The binder, an antibody Fv, covered one face of a cold-shock protein from Microvirga. This surface comprised strands with exposed aromatic side chains, a short helix and two loops, one acidic and the other rich in arginine. All structures and binding effects described here came from computation rather than measurement.

Target sequence: MMTDKVKSYDEAEGFGFIQPDDAGQDVFVNAIAVERAGLSDLVAGQMASFDTFIDRRSGMIAIHDVEAA

Starting binder: VH: QVQLQQSGAELVKPGASVKLSCKASGYTFTHYTMHWVKQRPGQGLEWIGEIMIVLGIINYNQIFEGKATLTVDKSSTTAYLQLSSLTSEDSAVYYCARDDYYIIAMDYWGQGTSVTVSS VL: DIVMTQSPSSLTVTAGEKVTMTCKSSQSLFSKSLNKNKLTWYQQIPGQPPKLLIYWASTRYSGVPDRFTGSGSGTDFTLTISSVQAEDLAVYYCQNTLTTTLTFGVGTKLELK

This is the structural model for those sequences.
């Protein structure tokens, strides 16, 4: 798992992004991944631990699992 | 409970267009992807395409480009499949199916809409 | 596009027998980033829409009886029904869920004597 800061999370639309320290692409997070972690939302600047995968639909790096750090 | 309610059967003439609907309820519509799948009588399943609703990203099976158009109406939680320039090859049952972002599998399906194209 | 080849095209068995059917993909379905084989199995009972059985090659969907077992990796996958019951009469489809274009196999039809 990686740990980094939440860049943004739109609770109303149910998605957000995490900015990796290494200046890589932003990591997409969906409300389903947040809900599976037992969370209702994420807050910008919050530390989160996560695993990633390539989402075939969007081509983005996306979160597989997330935890509050 | 999750439900996908599809519009009624269509009897249409060659060359016409038809727009099929899929009304979703029992879950947060924008958190999931909607797929459309074609099944000709006595035959297997063909993936038409999908729309990732939250980001508005649409992917089509190449063989349906120009034939199928996918849209959604977020306010009515309804997905649409429009089929154009109908031929007898378009006679089939058309399913909508929801896809979870995480497992990437079609976990709930509509009942199907039969389209019959005849002269 | 990934071609999905299922065999046999049909099976006729007696209730209680063990059934095995196969699905081969033209390319590996292993996702390194997810560490999963992105292969899905569906059941379609006559007159009904398909139902999800197994995702990630071997994970049973909620409510699916444990007599259904998915296995395999890479390009070679198997669905096993340990003791076939009357309600298992259906067509079984495998599906590639790795690539942008999703592709189904043509199905294996299960019939009871």
């Amino acid at each position: 798992m990686m740990t980094d800061k939440v860049k943004s999370y739109d609770e109303a639309e149910g998605f957000g992004f995490i900015q990796p320290d290494d200046a890589g692409q932003d990591v997409f997070v969906n409300a389903i991944a947040v809900e599976r972690a037992g969370l209702s939302d994420l807050v910008a600047g919050q530390m989160a631990s996560f695993d990633t995968f390539i989402d075939r639909r969007s081509g983005m790096i996306a979160i597989h699992d997330v935890e509050a750090a | 409970q999750v439900q996908l309610q599809q519009s009624g059967a269509e009897l249409v003439k060659p060359g016409a267009s038809v727009k099929l609907s899929c009304k979703a309820s029992g879950y947060t519509f924008t958190h999931y992807t909607m797929h459309w799948v074609k099944q000709r009588p006595g035959q297997g399943l063909e993936w038409i395409g999908e729309i990732m609703i939250v980001l508005g990203i649409i992917n089509y099976n190449q063989i349906f480009e120009g034939k199928a158009t996918l849209t959604v109406d977020k306010s009515s939680t309804t997905a649409y499949l429009q089929l154009s320039s109908l031929t007898s090859e378009d006679s089939a049952v058309y399913y909508c199916a929801r896809d979870d972002y995480y497992i990437i599998a079609m976990d709930y399906w509509g009942q199907g809409t039969s389209v019959t194209v005849s002269s | 596009d990934i071609v999905m080849t299922q065999s046999p095209s049909s099976l006729t068995v007696t209730a209680g027998e063990k059934v095995t059917m196969t699905c081969k993909s033209s390319q590996s379905l292993f996702s390194k980033s997810l560490n999963k084989n992105k292969l899905t199995w569906y059941q379609q009972i006559p007159g009904q829409p398909p139902k999800l059985l197994i995702y990630w090659a071997s994970t049973r969907y909620s409510g699916v009886p444990d007599r259904f077992t998915g296995s395999g990796s890479g390009t070679d996958f198997t669905l096993t029904i340990s003791s076939v019951q009357a309600e298992d009469l259906a067509v079984y489809y495998c599906q590639n869920t790795l690539t942008t274009t999703l592709t189904f196999g043509v199905g294996t039809k299960l019939e009871l004597k």

Binder residues are marked HC (heavy chain) or LC (light chain), and unmarked residues belong to the target. Numbering is sequential along each chain and follows no antibody scheme.

## Mutant 1: HC Y32→L and HC D99→Y

HC Y32 rested against I32, and HC D99 formed a salt bridge with R56. With both changes introduced, the predicted verdict was severe impairment relative to the starting design. No reliable pose emerged. Losing an acid beside the arginine loop may have mattered, but the two effects could not be separated.

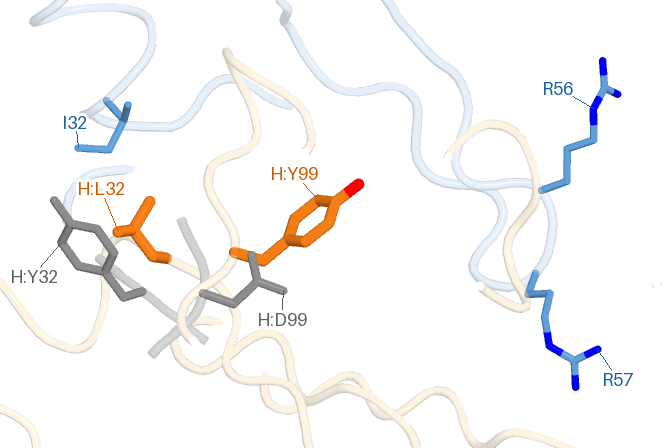
HC Y32→L and HC D99→Y near I32, R56 and R57, with old side chains gray, new ones orange and target residues blue. These views use one predicted model apiece and draw its polar contacts as dashes; the discussion ignores those that don't recur across predictions.

## Mutant 2: HC H31→Q and LC S33→Y

HC H31 touched G14, A31 and I32, while LC S33 lay against F53 and hydrogen-bonded to the I54 backbone. The mutant lost much of its predicted affinity. Its position on the target was uncertain. A bulky tyrosine may not have fitted the serine's space, although the histidine replacement could also have been responsible.

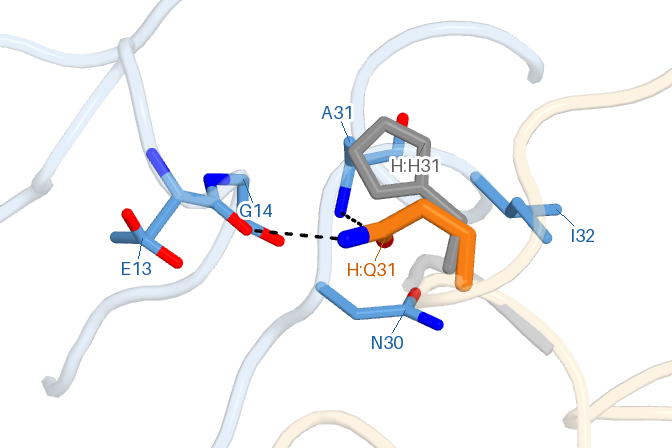
HC H31→Q near G14, A31 and I32.

## Mutant 3: HC Y101→L

HC Y101, in CDR-H3, contacted F28, N30 and F53. It hydrogen-bonded to the I63 backbone and, through its own backbone, to R57. The model indicated that this mutant probably bound less strongly. It could not be placed with confidence. Leucine lacks both the flat ring and the hydroxyl that presumably suited this partly aromatic, partly polar site.

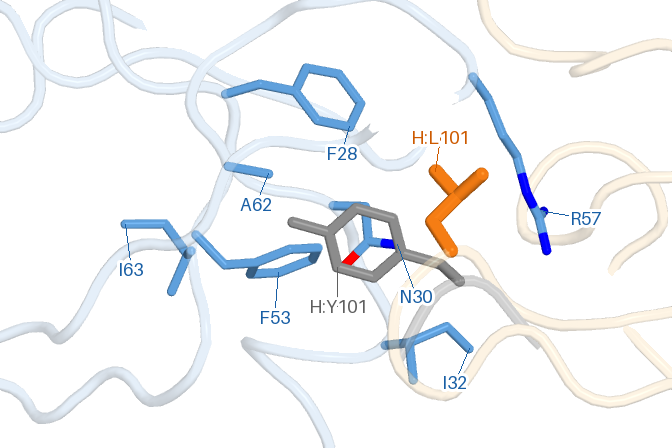
HC Y101→L near F28, N30, F53 and I63.

## Mutant 4: HC E50→L

HC E50 paired with the charge of R56 and touched R57. Predicted binding by the mutant resembled that of the starting design, which was retained. Leucine still touched R57, and HC D99 switched its salt bridge from R56 to R57. This rearrangement may have offset the lost charge pair.

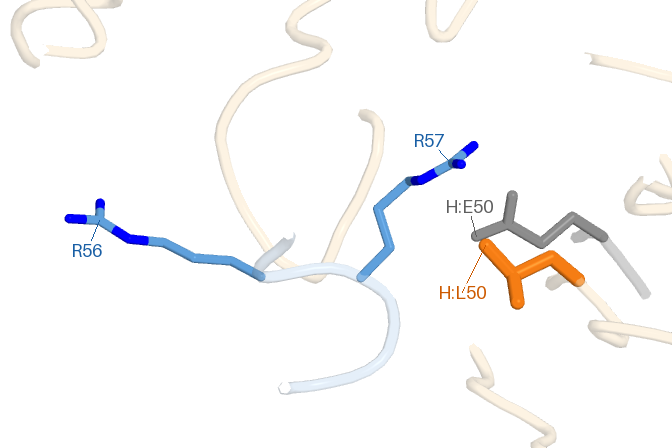
HC E50→L beside R56 and R57.

## Mutant 5: HC T30→R

HC T30 only grazed E13. The computed verdict on introducing arginine was improvement, and this became the best design so far. The new residue lay against E13 and hydrogen-bonded to the backbone of A12 and E13. Its length and hydrogen-bond donors probably let it engage an acidic loop that threonine could scarcely reach.

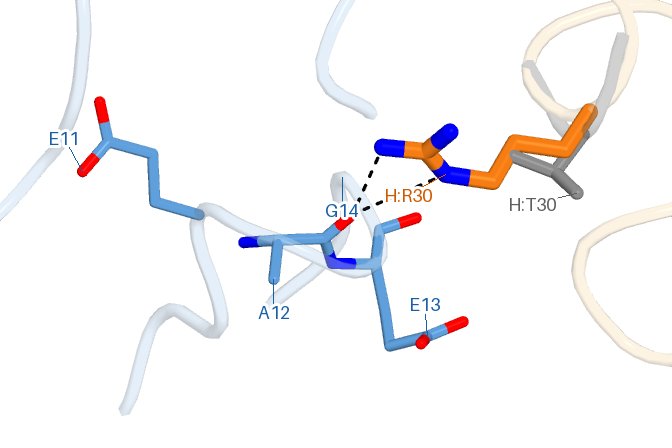
HC T30→R near A12 and E13.

## Mutant 6: HC T33→D

HC T33 touched R57 and hydrogen-bonded to it. The mutant lost predicted affinity and was discarded. Aspartate formed a salt bridge with R57, but hydrogen bonds from HC N59 to the R57 backbone and from HC Y101 to the I63 backbone disappeared. The new charge pair apparently did not repay this disturbance.

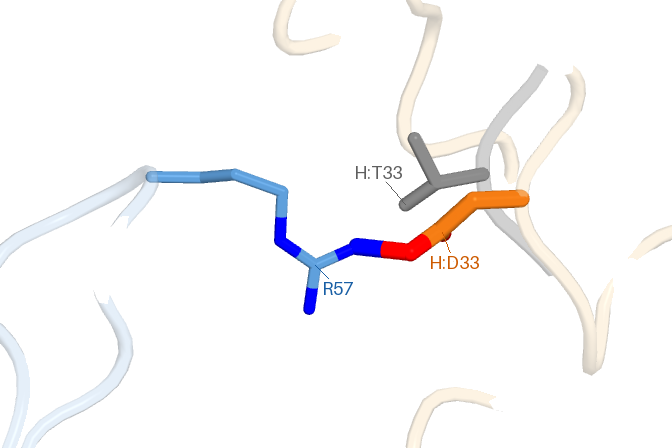
HC T33→D beside R57.

## Mutant 7: HC M52→Y

HC M52, in CDR-H2, leaned on F28. By the calculation, the mutant probably bound more strongly, and it became the best design so far. Tyrosine gave up F28 but hydrogen-bonded to N30 and packed against R57. A ring with a polar tip seemed well suited to lying between an arginine and an amide.

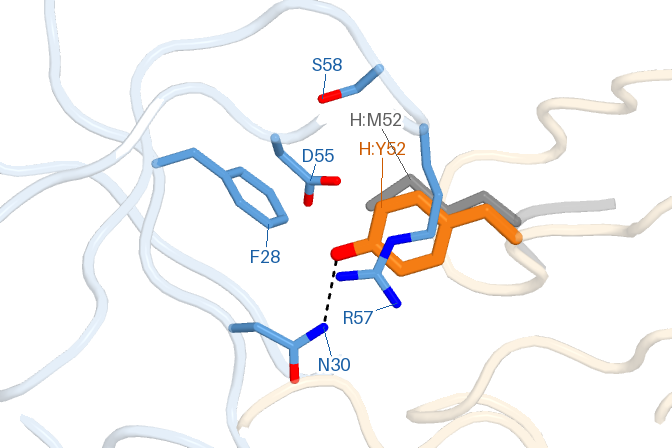
HC M52→Y among F28, N30 and R57.

## Mutant 8: HC Y101→L with HC Y52 present

HC Y101 now contacted N30, I32 and F53 and still bonded to the I63 backbone. The mutant's predicted binding trailed far behind that of the best design so far. Leucine touched only N30 and R57, and HC Y52 lost its bond to N30. Together with mutant 3, this suggested that the tyrosine anchored the center of the interface.

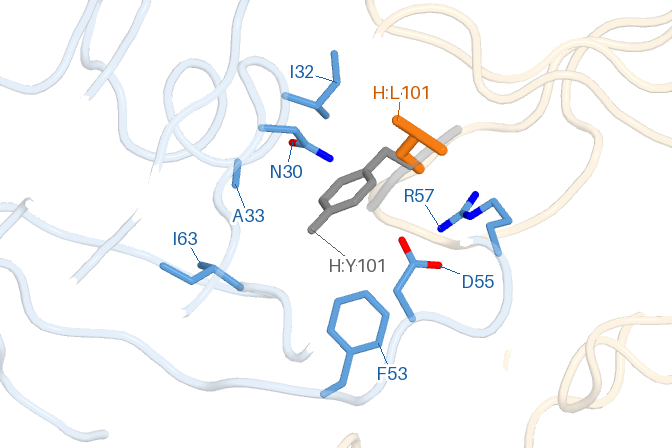
HC Y101→L near N30, I32, F53, R57 and I63.

## Mutant 9: HC Y52→M and LC K38→M

HC Y52 engaged N30 and R57, whereas LC K38 had no stable contact with the target. The predicted verdict for the pair was improvement, and both were carried forward. HC M52 returned to F28, and HC R30 regained contacts with E13. LC M38 made no lasting contact, so any contribution from it was presumably indirect.

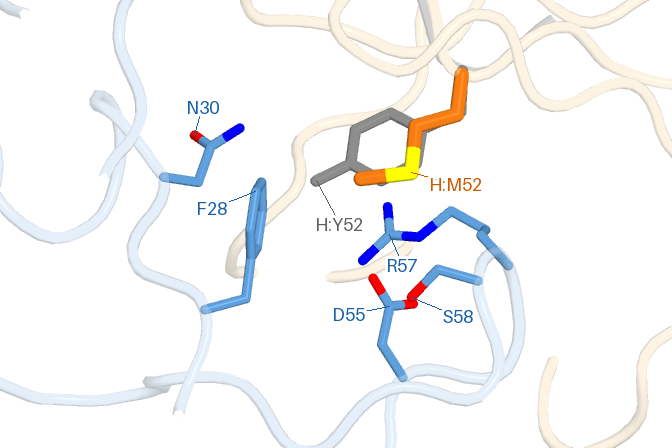
HC Y52→M among F28, N30 and R57.

## Mutant 10: HC Y32→Q, HC T33→E and LC L102→D

The original residues touched I32, R57 and R56, respectively. The mutant lost computed affinity and was set aside. HC Q32 kept its contact, but LC D102 no longer held R56. HC E33 formed a salt bridge with R57 while approaching the like charge of D55. Repulsion or lost packing could have contributed, though no change was tested alone.

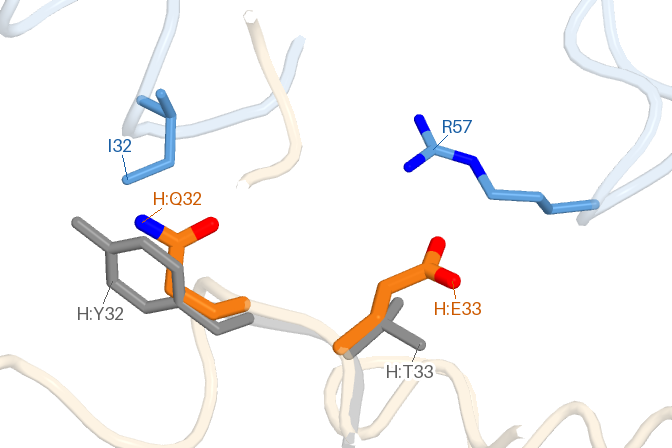
HC Y32→Q and HC T33→E near I32 and R57.

## Mutant 11: LC T100→I

LC T100 hydrogen-bonded to R56 through its backbone. In the model, the mutant probably bound about as strongly as the best design so far, and threonine was kept. Isoleucine preserved the bond, as might be expected for an interaction that did not use the side chain.

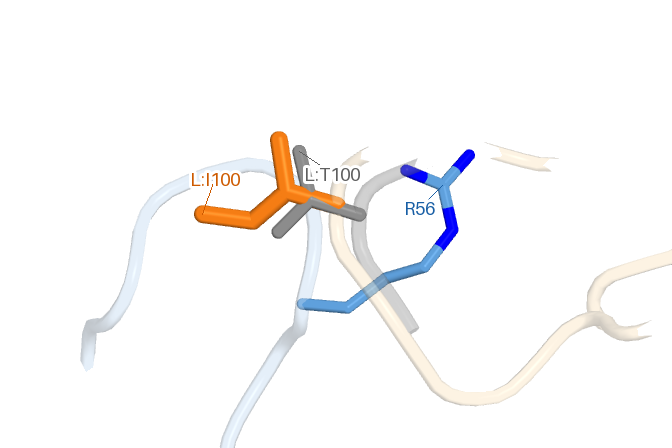
LC T100→I beside R56.

## Mutant 12: HC M52→Y with LC M38 present

HC M52 was again resting on F28. The mutant's predicted binding surpassed that of the best design so far, and the change was kept. Tyrosine bonded to N30 and packed against R57 and S58.

Tyrosine had now outperformed methionine in two backgrounds. Because this design differed from mutant 7 only by LC K38→M, that change probably accounted for the gain in mutant 9. The contacts did not explain why, although removing a positive charge might have eased the approach of the arginine loop.

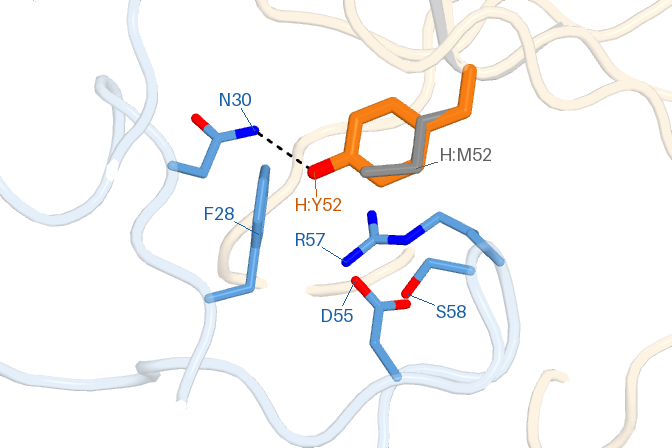
HC M52→Y near F28, N30, R57 and S58.

## Mutant 13: HC I103→E, HC I104→Y and LC K36→R

HC I104 touched F53 and R57, while HC I103 and LC K36 had no persistent contacts. With all three changes introduced, the computed verdict was improvement, and all were retained. HC E103 formed a salt bridge with R36 on the helix. HC Y104 hydrogen-bonded to D55 and the R56 backbone and lay against R56 and R57. LC R36 stayed clear of the target. Both heavy-chain changes offered plausible reasons for the gain, but neither was isolated.

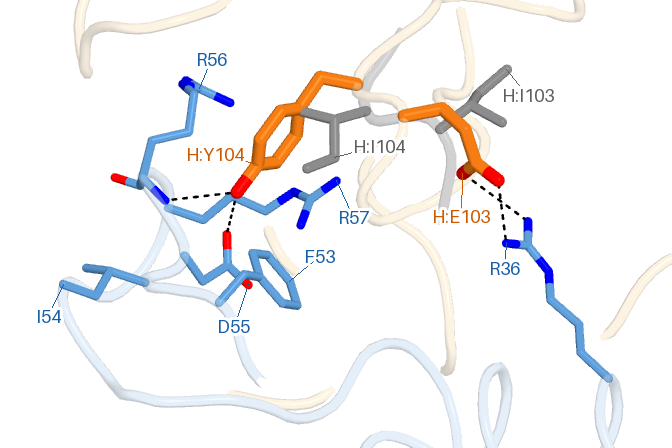
HC I103→E and HC I104→Y near R36, D55, R56 and R57.

## Mutant 14: HC E50→Q

HC E50 still paired with R56, which HC D99 no longer did. The mutant suffered a large loss of predicted affinity and was rejected. Glutamine merely touched R57, and the salt bridge between HC R30 and E13 also vanished. Since leucine had been tolerated in mutant 4, the charge may have become important only in the remodelled interface, or leucine may have compensated in a way glutamine could not.

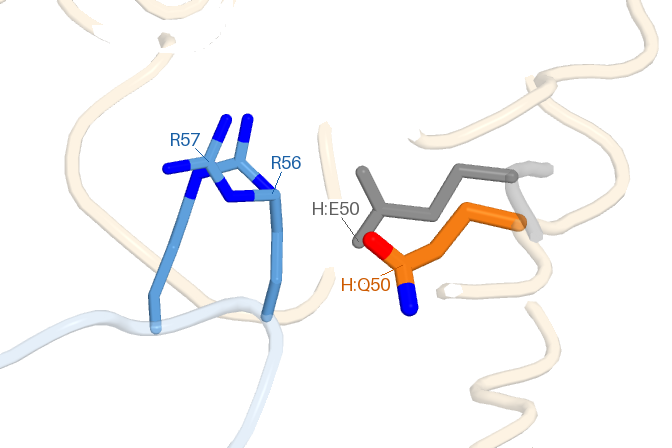
HC E50→Q beside R56 and R57.

## Mutant 15: HC I57→T, LC L98→S and LC L102→T

HC I57 packed against S58, LC L102 packed against R56, and LC L98 just brushed R56. The prediction was that this mutant probably bound far less strongly, so it was dropped. None of the smaller, polar replacements made more than glancing contact, and HC Y101 lost its bond to I63. Together they likely removed nonpolar support from the arginine loop.

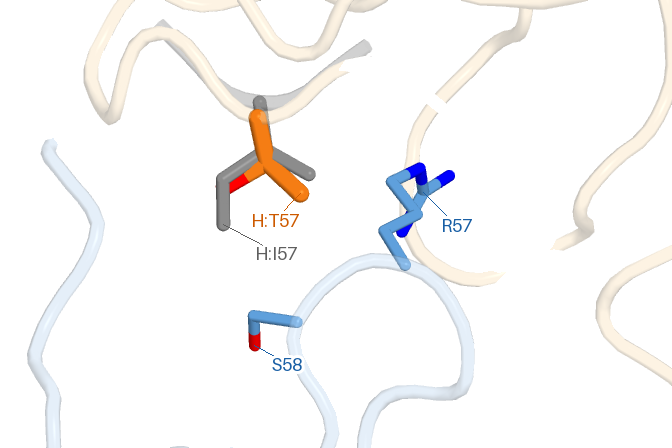
HC I57→T near R57 and S58.

## Mutant 16: HC D99→N

HC D99 now formed a salt bridge with R57. Predicted binding by the mutant fell far short of that of the best design so far. Asparagine hardly reached either R56 or R57, and bonds elsewhere to E13, N30 and R36 were lost. As the two side chains are similar in size, the charge was the likely requirement, consistent with mutant 1.

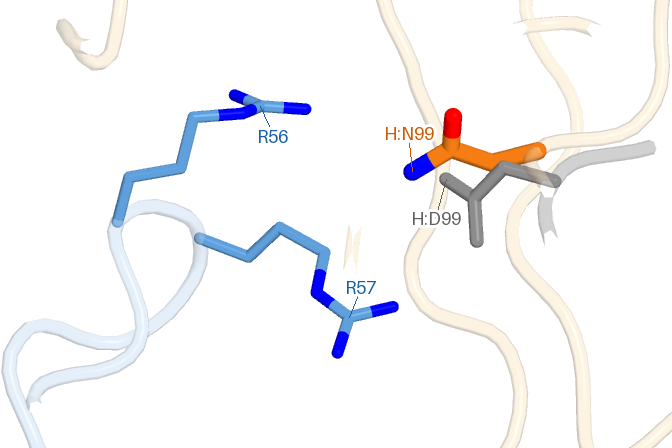
HC D99→N beside R56 and R57.

## What the predictions favored

Mutant 13 was the best design overall, with a confidently modelled interface and far better predicted binding than the starting design. It carried HC T30→R, HC M52→Y, HC I103→E, HC I104→Y, LC K36→R and LC K38→M.

Final binder: VH: QVQLQQSGAELVKPGASVKLSCKASGYTFRHYTMHWVKQRPGQGLEWIGEIYIVLGIINYNQIFEGKATLTVDKSSTTAYLQLSSLTSEDSAVYYCARDDYYEYAMDYWGQGTSVTVSS VL: DIVMTQSPSSLTVTAGEKVTMTCKSSQSLFSKSLNRNMLTWYQQIPGQPPKLLIYWASTRYSGVPDRFTGSGSGTDFTLTISSVQAEDLAVYYCQNTLTTTLTFGVGTKLELK

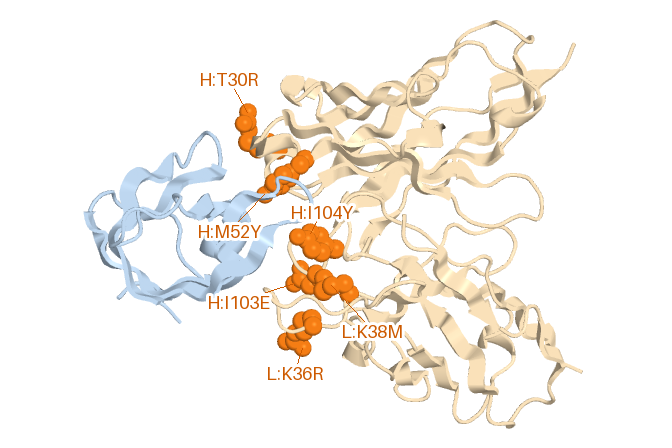
The final complex, with the target pale blue, the binder pale orange and side chains that differ from the start as orange spheres.

The predictions favored tyrosine at HC 101, against F53 and the I63 backbone, and at HC 52, between N30 and R57. Around R56 and R57, they favored acids at HC 50 and HC 99, while a long, basic residue at HC 30 suited the E13 loop. Methionine was preferred to lysine at LC 38, despite making no stable contact. Support for glutamate at HC 103, tyrosine at HC 104 and large nonpolar residues at HC 57 and LC 102 came only from combined changes.

The changes to avoid were leucine at HC 101, neutral amides in place of the two key acids, and an added acid at HC 33, where a new salt bridge twice accompanied weaker predicted binding.